Scientist: The target is a bacterial beta-hydroxyacyl-ACP dehydratase: MKVSNELVLKFLPHRDPFLFVDTVQDVIAPRELATGELLPLKELVGTKVIANFHMREDHPIFAGHFPGNPIFPGVAQVEMMAQASSFIYVHAYENPYIQNMDVALVSISNAKFRKPVFPGMDLVIETECAKVRGPMVESHCRLLHDGQLVSECTVMASVKM

The starting minibinder is: GIKEEIARQLLRLMKLLLKAYEEDDDDDEFVWVPDGKPYPSKDFKAYVRRFAKEHGLEDELNR

Co-folded model of the target and the binder:
């Protein structure tokens, strides 16, 4: 299931400059679904998200700290991955775009930063839902550039409609 | 303004990551900090304190 930029803005409450998902390339359910079938929340485990973000060169996060080496902060990469992980809920609701989800990063674990992120890069975000407990979602997340692992983490996010 | 709100959001995320590193003793990790440098995870707490001070956010750090 693809999510256009217009629909991302209806799904996520975040806005520029702290919105880090442009589009969602696919939300892959953990099993084959019948037409119009919705997953119970507990069955979201194993759902995968593939999302895209262009790191624009004039992003205000780079302001004041770029004497020749602007780098997108690791903590912002984690926020990006957490925002992408919330899209598992598109398989749980008939109308997931009626109102913004209430999405908040609660905790981080196993965060590893392997390569820098520079202005102008096109990023791919990959998440897999590991656990769902009420509004709390734990996901294993990876950030990629040109097919290469940039960073990875496990996030716990609170996601409510 | 916008620069102040970005700093506040970055500090919030830094606090979460710092807690994660305090629960994990892997000292060979790096963090890409806002000033464009790789920063050893073992020294990240000191960076976070300086960042909060430079942006007038010390009260946020102690919450």
């Amino acid at each position: 299931m693809k999510v256009s930029n217009e629909l991302v803005l209806k799904f996520l409450p975040h806005r520029d400059p702290f919105l880090f998902v442009d589009t969602v390339q696919d939300v892959i359910a953990p099993r084959e679904l019948a037409t119009g079938e919705l997953l119970p929340l507990k069955e979201l485990v194993g759902t995968k998200v593939i999302a895209n973000f262009h790191m624009r060169e004039d992003h205000p996060i780079f302001a004041g700290h770029f004497p020749g080496n602007p780098i997108f902060p690791g903590v912002a990469q984690v926020e990006m991955m957490a925002q992408a992980s919330s899209f598992i809920y598109v398989h749980a609701y008939e109308n997931p775009y009626i109102q913004n989800m209430d999405v908040a990063l609660v905790s981080i674990s196993n965060a590893k930063f392997r390569k820098p992120v520079f202005p102008g890069m096109d990023l791919v975000i990959e998440t897999e839902c590991a656990k769902v407990r009420g509004p709390m979602v734990e996901s294993h997340c990876r950030l990629l550039h040109d097919g290469q692992l940039v960073s990875e983490c496990t996030v716990m996010a609170s996601v409510k409609m | 303004g916008i620069k102040e709100e970005i700093a506040r959001q970055l500090l919030r995320l830094m606090k979460l990551l710092l807690k994660a590193y305090e629960e994990d003793d892997d000292d060979d990790e790096f963090v890409w900090v806002p000033d464009g440098k790789p920063y050893p995870s073992k020294d990240f707490k000191a960076y976070v304190r300086r960042f909060a001070k430079e942006h007038g956010l010390e009260d946020e750090l102690n919450r």

Where do they meet?

Colleague: The binder's first helix lays Ile6, Leu10, Leu13, Leu16 and Leu17 across a hydrophobic surface that includes target Ile61, Pro73, Val75 and Ile108. Binder Trp32, on a strand, rests against target Ile71, Phe113, Lys115 and Pro116. All structures and binding effects here are computed, not measured.

Scientist: What's the likely effect of Asp24Glu + Arg49Lys?

Colleague: Likely a gain in binding, so this becomes the incumbent, the design we build on. Asp24 has no lasting contact, whereas the longer Glu24 reaches target Ser109 and hydrogen-bonds to the Asn110 backbone. That reach may explain the gain, since position 49 stays out of contact, but neither substitution is tried alone.

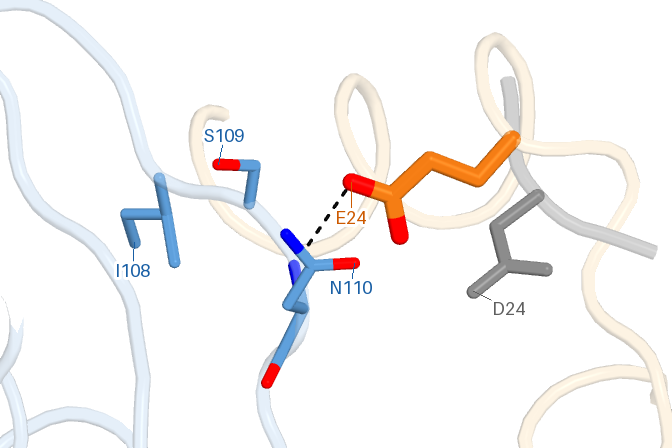
Asp24Glu, with the old side chain gray, the new one orange, and target Ile108, Ser109 and Asn110 blue. The close-ups each come from a single predicted structure, whose polar contacts are dashed; the text counts only contacts that most of the models share.

Scientist: Can I order Trp32Tyr + Asp35Tyr without worrying about losing binding?

Colleague: No, binding likely drops. Tyr32 keeps only target Phe113, losing tryptophan's broad packing and its hydrogen bonds to the Gly74 and Lys115 backbones. Loop position 35 still meets target Phe66, so the smaller ring at 32 is the likelier cause.

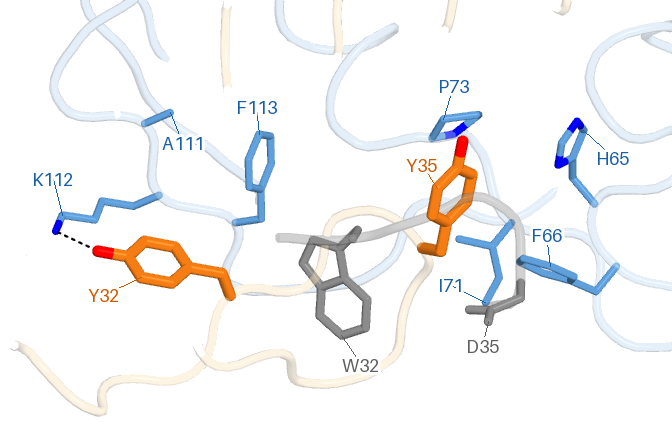
Trp32Tyr + Asp35Tyr near target Phe66 and Phe113, with the old binder overlaid on the new pose.

Scientist: So if I introduce Glu5Tyr + Leu17Ser + Val31Leu, does binding go down?

Colleague: Yes, predicted binding drops sharply. Leu17 nestles against target Val75, Ile108 and Phe113, a patch that small, polar serine only grazes. That probably outweighs Tyr5 reaching target Phe18, while Leu31 simply retains Phe113.

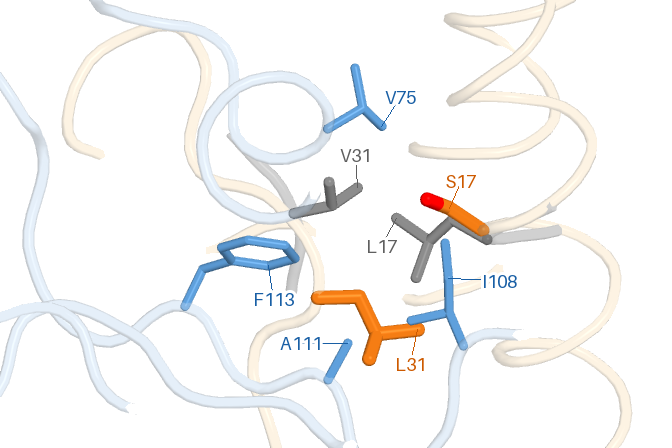
Leu17Ser + Val31Leu near target Val75, Ile108 and Phe113.

Scientist: What's the likely effect of Asp35Glu + Phe44Gly?

Colleague: Likely a large loss. Glu35 keeps target Phe66, and Phe44 only brushes target Val75 to begin with. Glycine may destabilize the binder's second helix and core, which would fit Val31 losing target Phe113 and Trp32 losing its bond to Gly74.

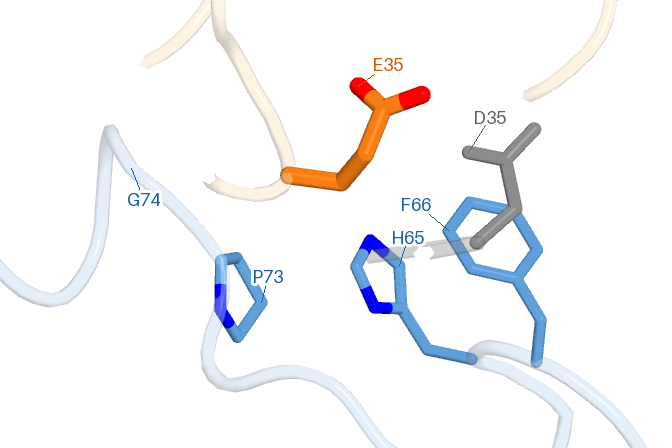
Asp35Glu near target His65 and Phe66, with the old binder overlaid on the new pose.

Scientist: Can I order Ile6Met + Gln9Tyr + Val31Leu without losing binding?

Colleague: No, expect a steep drop. Met6 trades target Pro60 for Phe18, Tyr9 adds a hydrogen bond to target Glu79, and Leu31 keeps Phe113. But binder Leu10 loses Pro73 and Trp32 its Gly74 bond, suggesting that the new side chains unseat existing anchors.

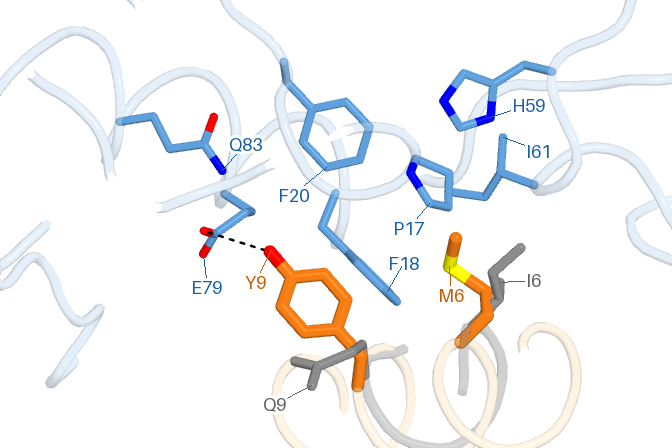
Ile6Met + Gln9Tyr near target Pro17, Phe18, Ile61 and Glu79.

Scientist: If I introduce Glu5Ile + Val31Ala + Trp32Gln, does binding go down?

Colleague: Yes, it's predicted to drop. Ala31 lets go of target Phe113, and Gln32 meets only Lys112 and Phe113, without tryptophan's hydrogen bonds. Position 5 stays out of contact, so a loosened strand seems responsible.

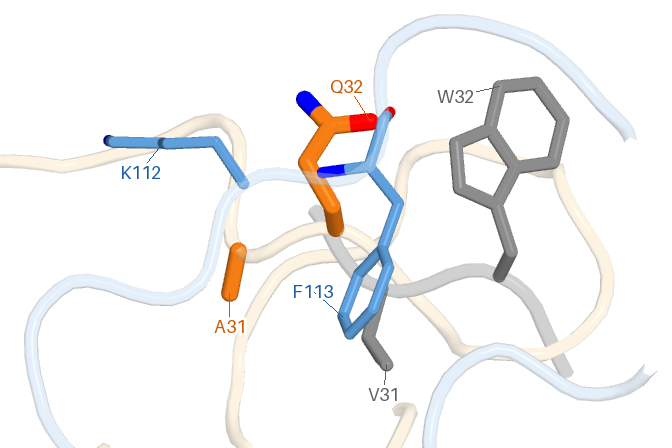
Val31Ala + Trp32Gln near target Lys112 and Phe113, with the old binder overlaid on the new pose.

Scientist: What's the likely effect of Glu5Arg + Glu29Asn + Ser41Ala?

Colleague: Likely a gain, and all three join the incumbent. Loop position 29 exchanges a salt bridge with target Lys112 for a hydrogen bond to the Ala111 backbone, and binder Phe30 settles onto Phe113. Arg5 skims target Pro17, and position 41 stays clear. Asparagine may seat the adjoining strand better, though this round doesn't isolate it.

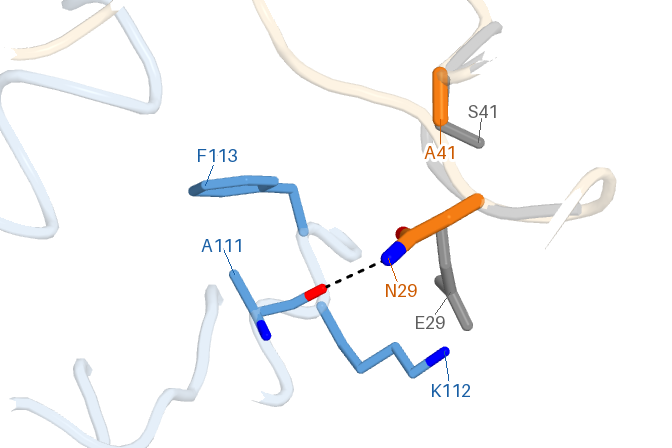
Glu29Asn + Ser41Ala, shown with target Ala111, Lys112 and Phe113.

Scientist: Can I safely order Leu13Val + Val31Ser + Trp32Phe?

Colleague: No, binding likely falls a long way. Ser31 hydrogen-bonds to the target's Phe113 backbone, but Phe32, lacking the indole's size and NH, hardly reaches that residue and loses its other partners. On the helix, Val13 keeps target Val75 but leaves Glu79, as does binder Arg12's salt bridge.

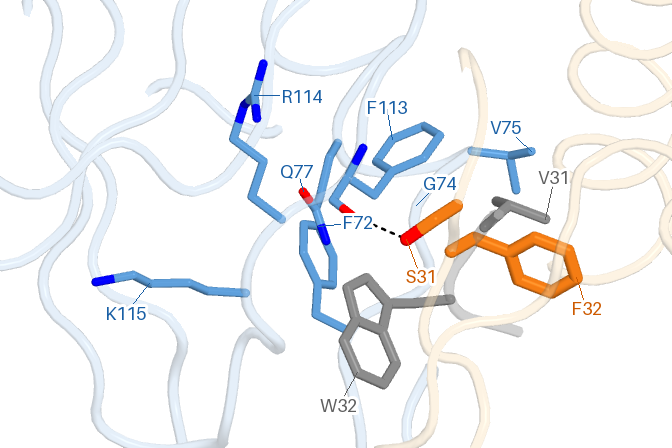
Val31Ser + Trp32Phe near target Gly74, Phe113 and Lys115.

Scientist: So with Lys3Gln + Gln9Glu, does binding go down?

Colleague: Yes, modelled binding drops, despite a new hydrogen bond from Gln3 to the target's Pro60 backbone. Glu9 still lies on target Phe18 but brings a negative charge near Glu79, plausibly repelling it. Binder Trp32 also loses its Lys115 bond.

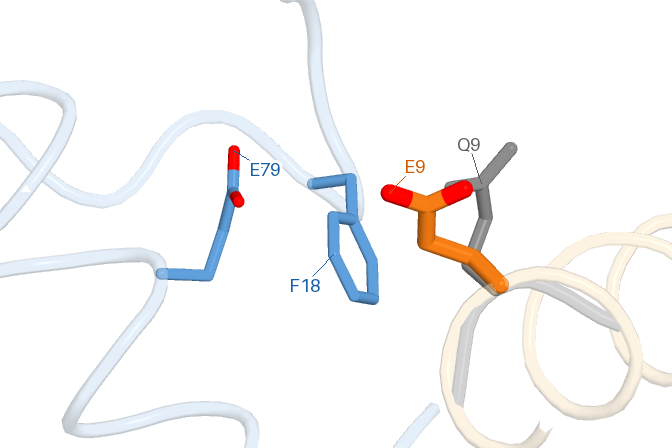
Gln9Glu near target Phe18 and Glu79.

Scientist: What's the likely effect of Gln9Phe + Asp35Trp?

Colleague: Likely a loss. Phe9 adds target Phe20 and Glu79, and Trp35 presses on target His65 and Phe66, which aspartate only brushes. Yet binder Ile2, Glu24 and Phe30 each lose packing, so the added bulk may shift the whole binder.

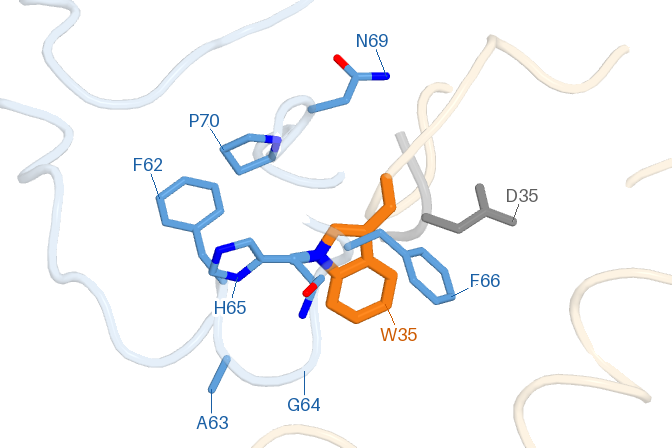
Asp35Trp near target His65, Phe66 and Asn69.

Scientist: Can I order Leu13Glu + Leu16Arg + Phe30Leu without worrying?

Colleague: No, predicted binding is far worse, and the binder can't be placed reliably. In the incumbent, Leu13 covers target Val75 and Glu79, Leu16 covers Leu105, Val106 and Ile108, and Phe30 meets Phe113. Burying charges on that largely nonpolar surface is probably costly.

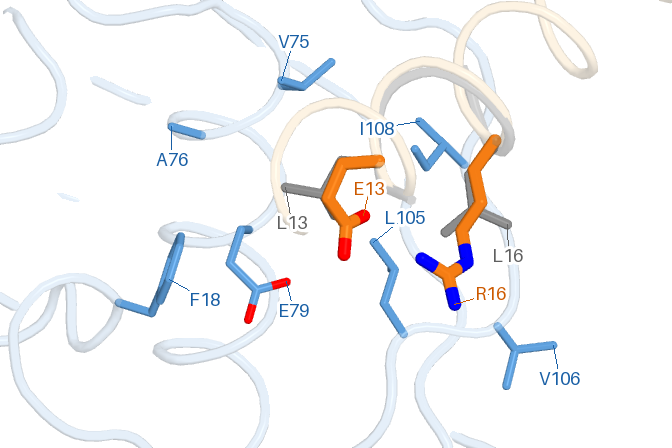
Leu13Glu + Leu16Arg, shown with target Val75, Glu79, Leu105 and Ile108.

Scientist: If I introduce Ile2Val + Gln9Glu + Trp32Glu, does binding go down?

Colleague: Yes, a large drop is predicted. Val2 loses target Pro17, while Glu9 keeps Phe18. Glu32 finds target Pro73 and the Gly74 backbone, but a carboxylate seems a poor replacement for the indole's wide packing surface.

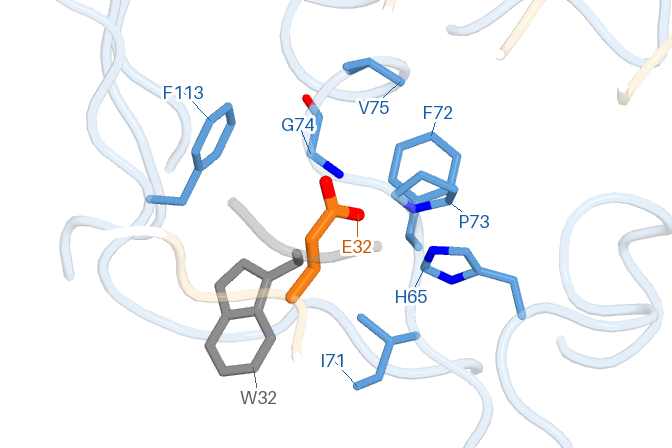
Trp32Glu near target Ile71, Pro73, Gly74 and Phe113.

Scientist: What's the likely effect of Ile6Leu + Leu13Ala + Asp35Asn?

Colleague: Likely a large loss. Leu6 adds target Phe18 and Asn35 hydrogen-bonds to target His65, but Ala13 retains only Val75, and binder Arg12 loses its salt bridge to Glu79. Shrinking position 13 may hollow out the middle of the interface.

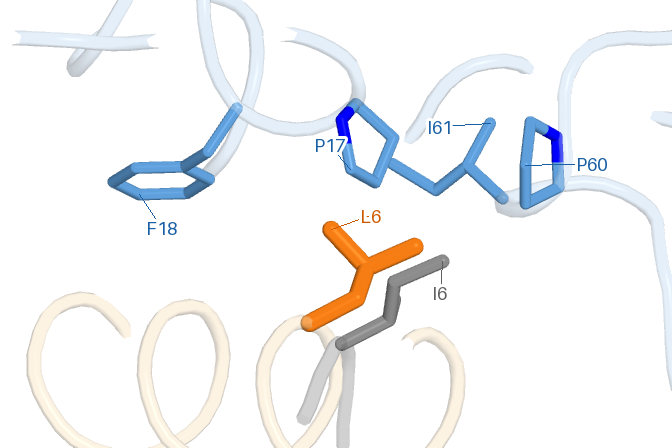
Ile6Leu near target Pro17, Phe18, Pro60 and Ile61.

Scientist: Can I order Leu13Pro + Leu17Phe + Glu24Phe and keep binding?

Colleague: No, it likely drops heavily, and no trustworthy pose emerges. Proline may break the helix over target Val75, Phe17 may crowd leucine's spot by target Ile108, and Phe24 cannot make glutamate's hydrogen bond to Asn110.

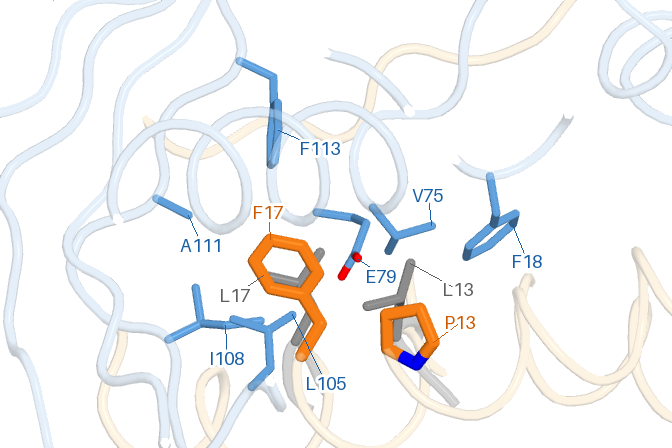
Leu13Pro + Leu17Phe, shown with target Val75, Glu79, Ile108 and Phe113.

Scientist: So with Ile6Val + Glu24Ala + Pro34Ala, does binding go down?

Colleague: Yes, it's expected to drop. Val6 falls short of target Pro60 and Ile61, Ala24 loses Ser109 and Asn110, and Ala34 loses a backbone hydrogen bond to His65 and only grazes Pro73. Each trimmed side chain could contribute.

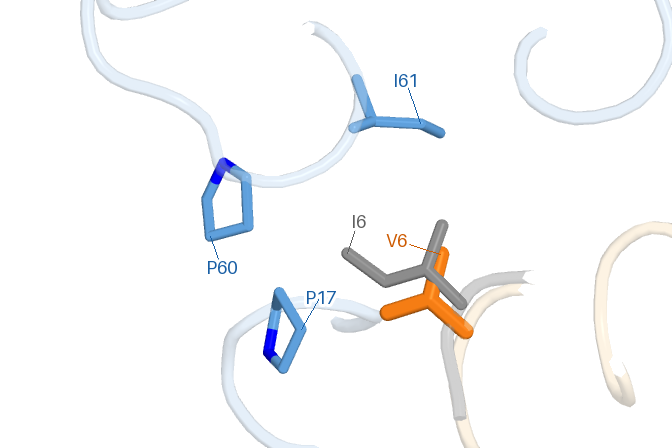
Ile6Val near target Pro17, Pro60 and Ile61.

Scientist: What's the likely effect of Met14Trp + Tyr21His + Asn29Val?

Colleague: Likely a large loss, with the placement too uncertain to read new contacts. Tryptophan may not fit where Met14 meets target Val75, and valine lacks the amide that bonds to target Ala111. Tyr21 makes only light contact, so its part is unclear.

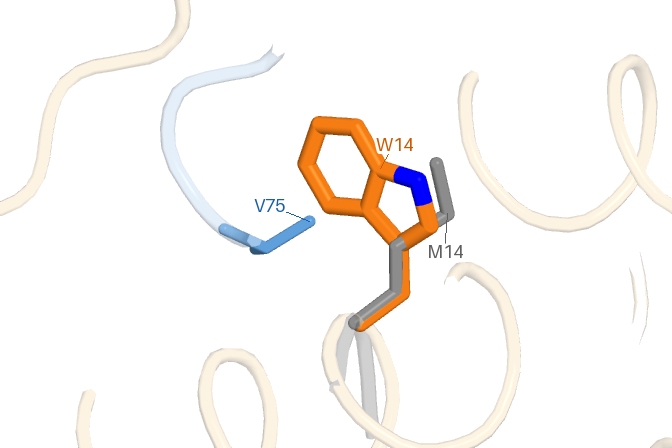
Met14Trp, shown with target Val75.

Scientist: Can I order Leu10Phe + Met14Ala without losing binding?

Colleague: No, binding likely drops sharply. Phe10 keeps target Pro73 but swaps Ile61 for Val75, which Ala14 now scarcely reaches. Binder Phe30 also leaves Phe113. Adding bulk on one helical turn apparently doesn't make up for removing it from the next.

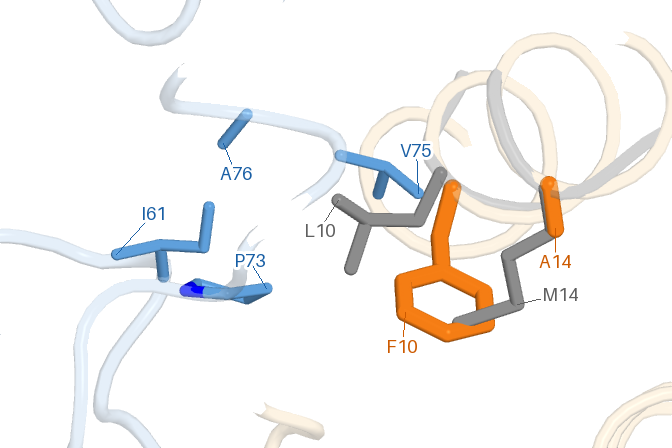
Leu10Phe + Met14Ala near target Ile61, Pro73 and Val75.

Scientist: If I introduce Leu10Val + Glu24Phe, does binding go down?

Colleague: Yes, it's predicted to fall steeply, with no dependable pose. Valine is shorter and less suited to a helix, so it may fail to span target Ile61 and Pro73 as Leu10 does. Phe24 again removes the carboxylate that bonds to target Asn110.

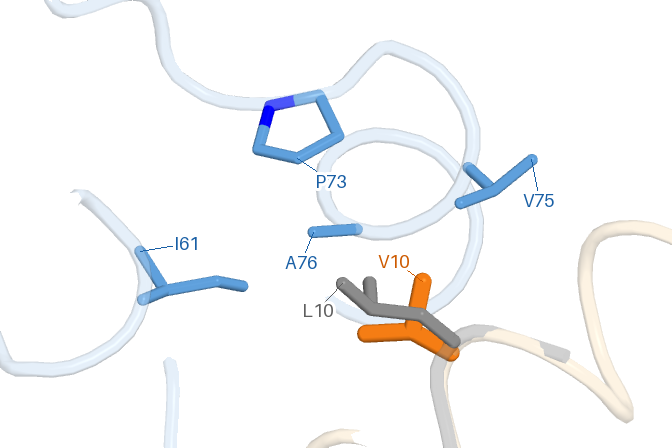
Leu10Val, shown with target Ile61, Pro73 and Val75.

Scientist: Which design comes out best?

Colleague: The incumbent carrying Glu5Arg + Asp24Glu + Glu29Asn + Ser41Ala + Arg49Lys. It is predicted to bind far better than the start, with a confidently modelled interface: GIKERIARQLLRLMKLLLKAYEEEDDDDNFVWVPDGKPYPAKDFKAYVKRFAKEHGLEDELNR

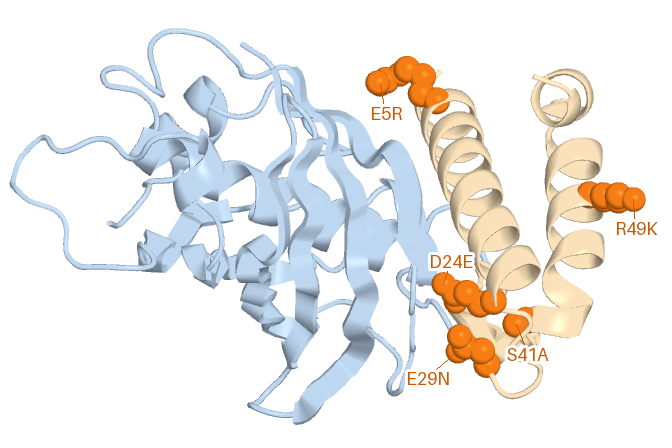
The final complex, with the target pale blue, the binder pale orange and side chains that differ from the start as orange spheres.

Scientist: So what does this target want from a binder?

Colleague: The predictions favor a helix with a closely fitted hydrophobic face: Ile6 and Leu10 around target Ile61, Leu13 and Met14 on Val75, and Leu16 and Leu17 on Ile108. On the strand they favor Trp32, for broad packing and hydrogen bonds to the target backbone, with Phe30 and Val31 on target Phe113. At the rim they favor polar Glu24 and Asn29 reaching the target backbone, and retain salt bridges from Arg12 to target Glu79 and from Asp26 to target Lys112.

They disfavor replacing Trp32, shrinking or charging the helix's hydrophobic face, putting proline or glycine in the helices, placing an acid near target Glu79, and adding aromatic bulk at binder positions 9, 10, 14 or 35. Since the substitutions come in groups, each single-position preference remains an inference.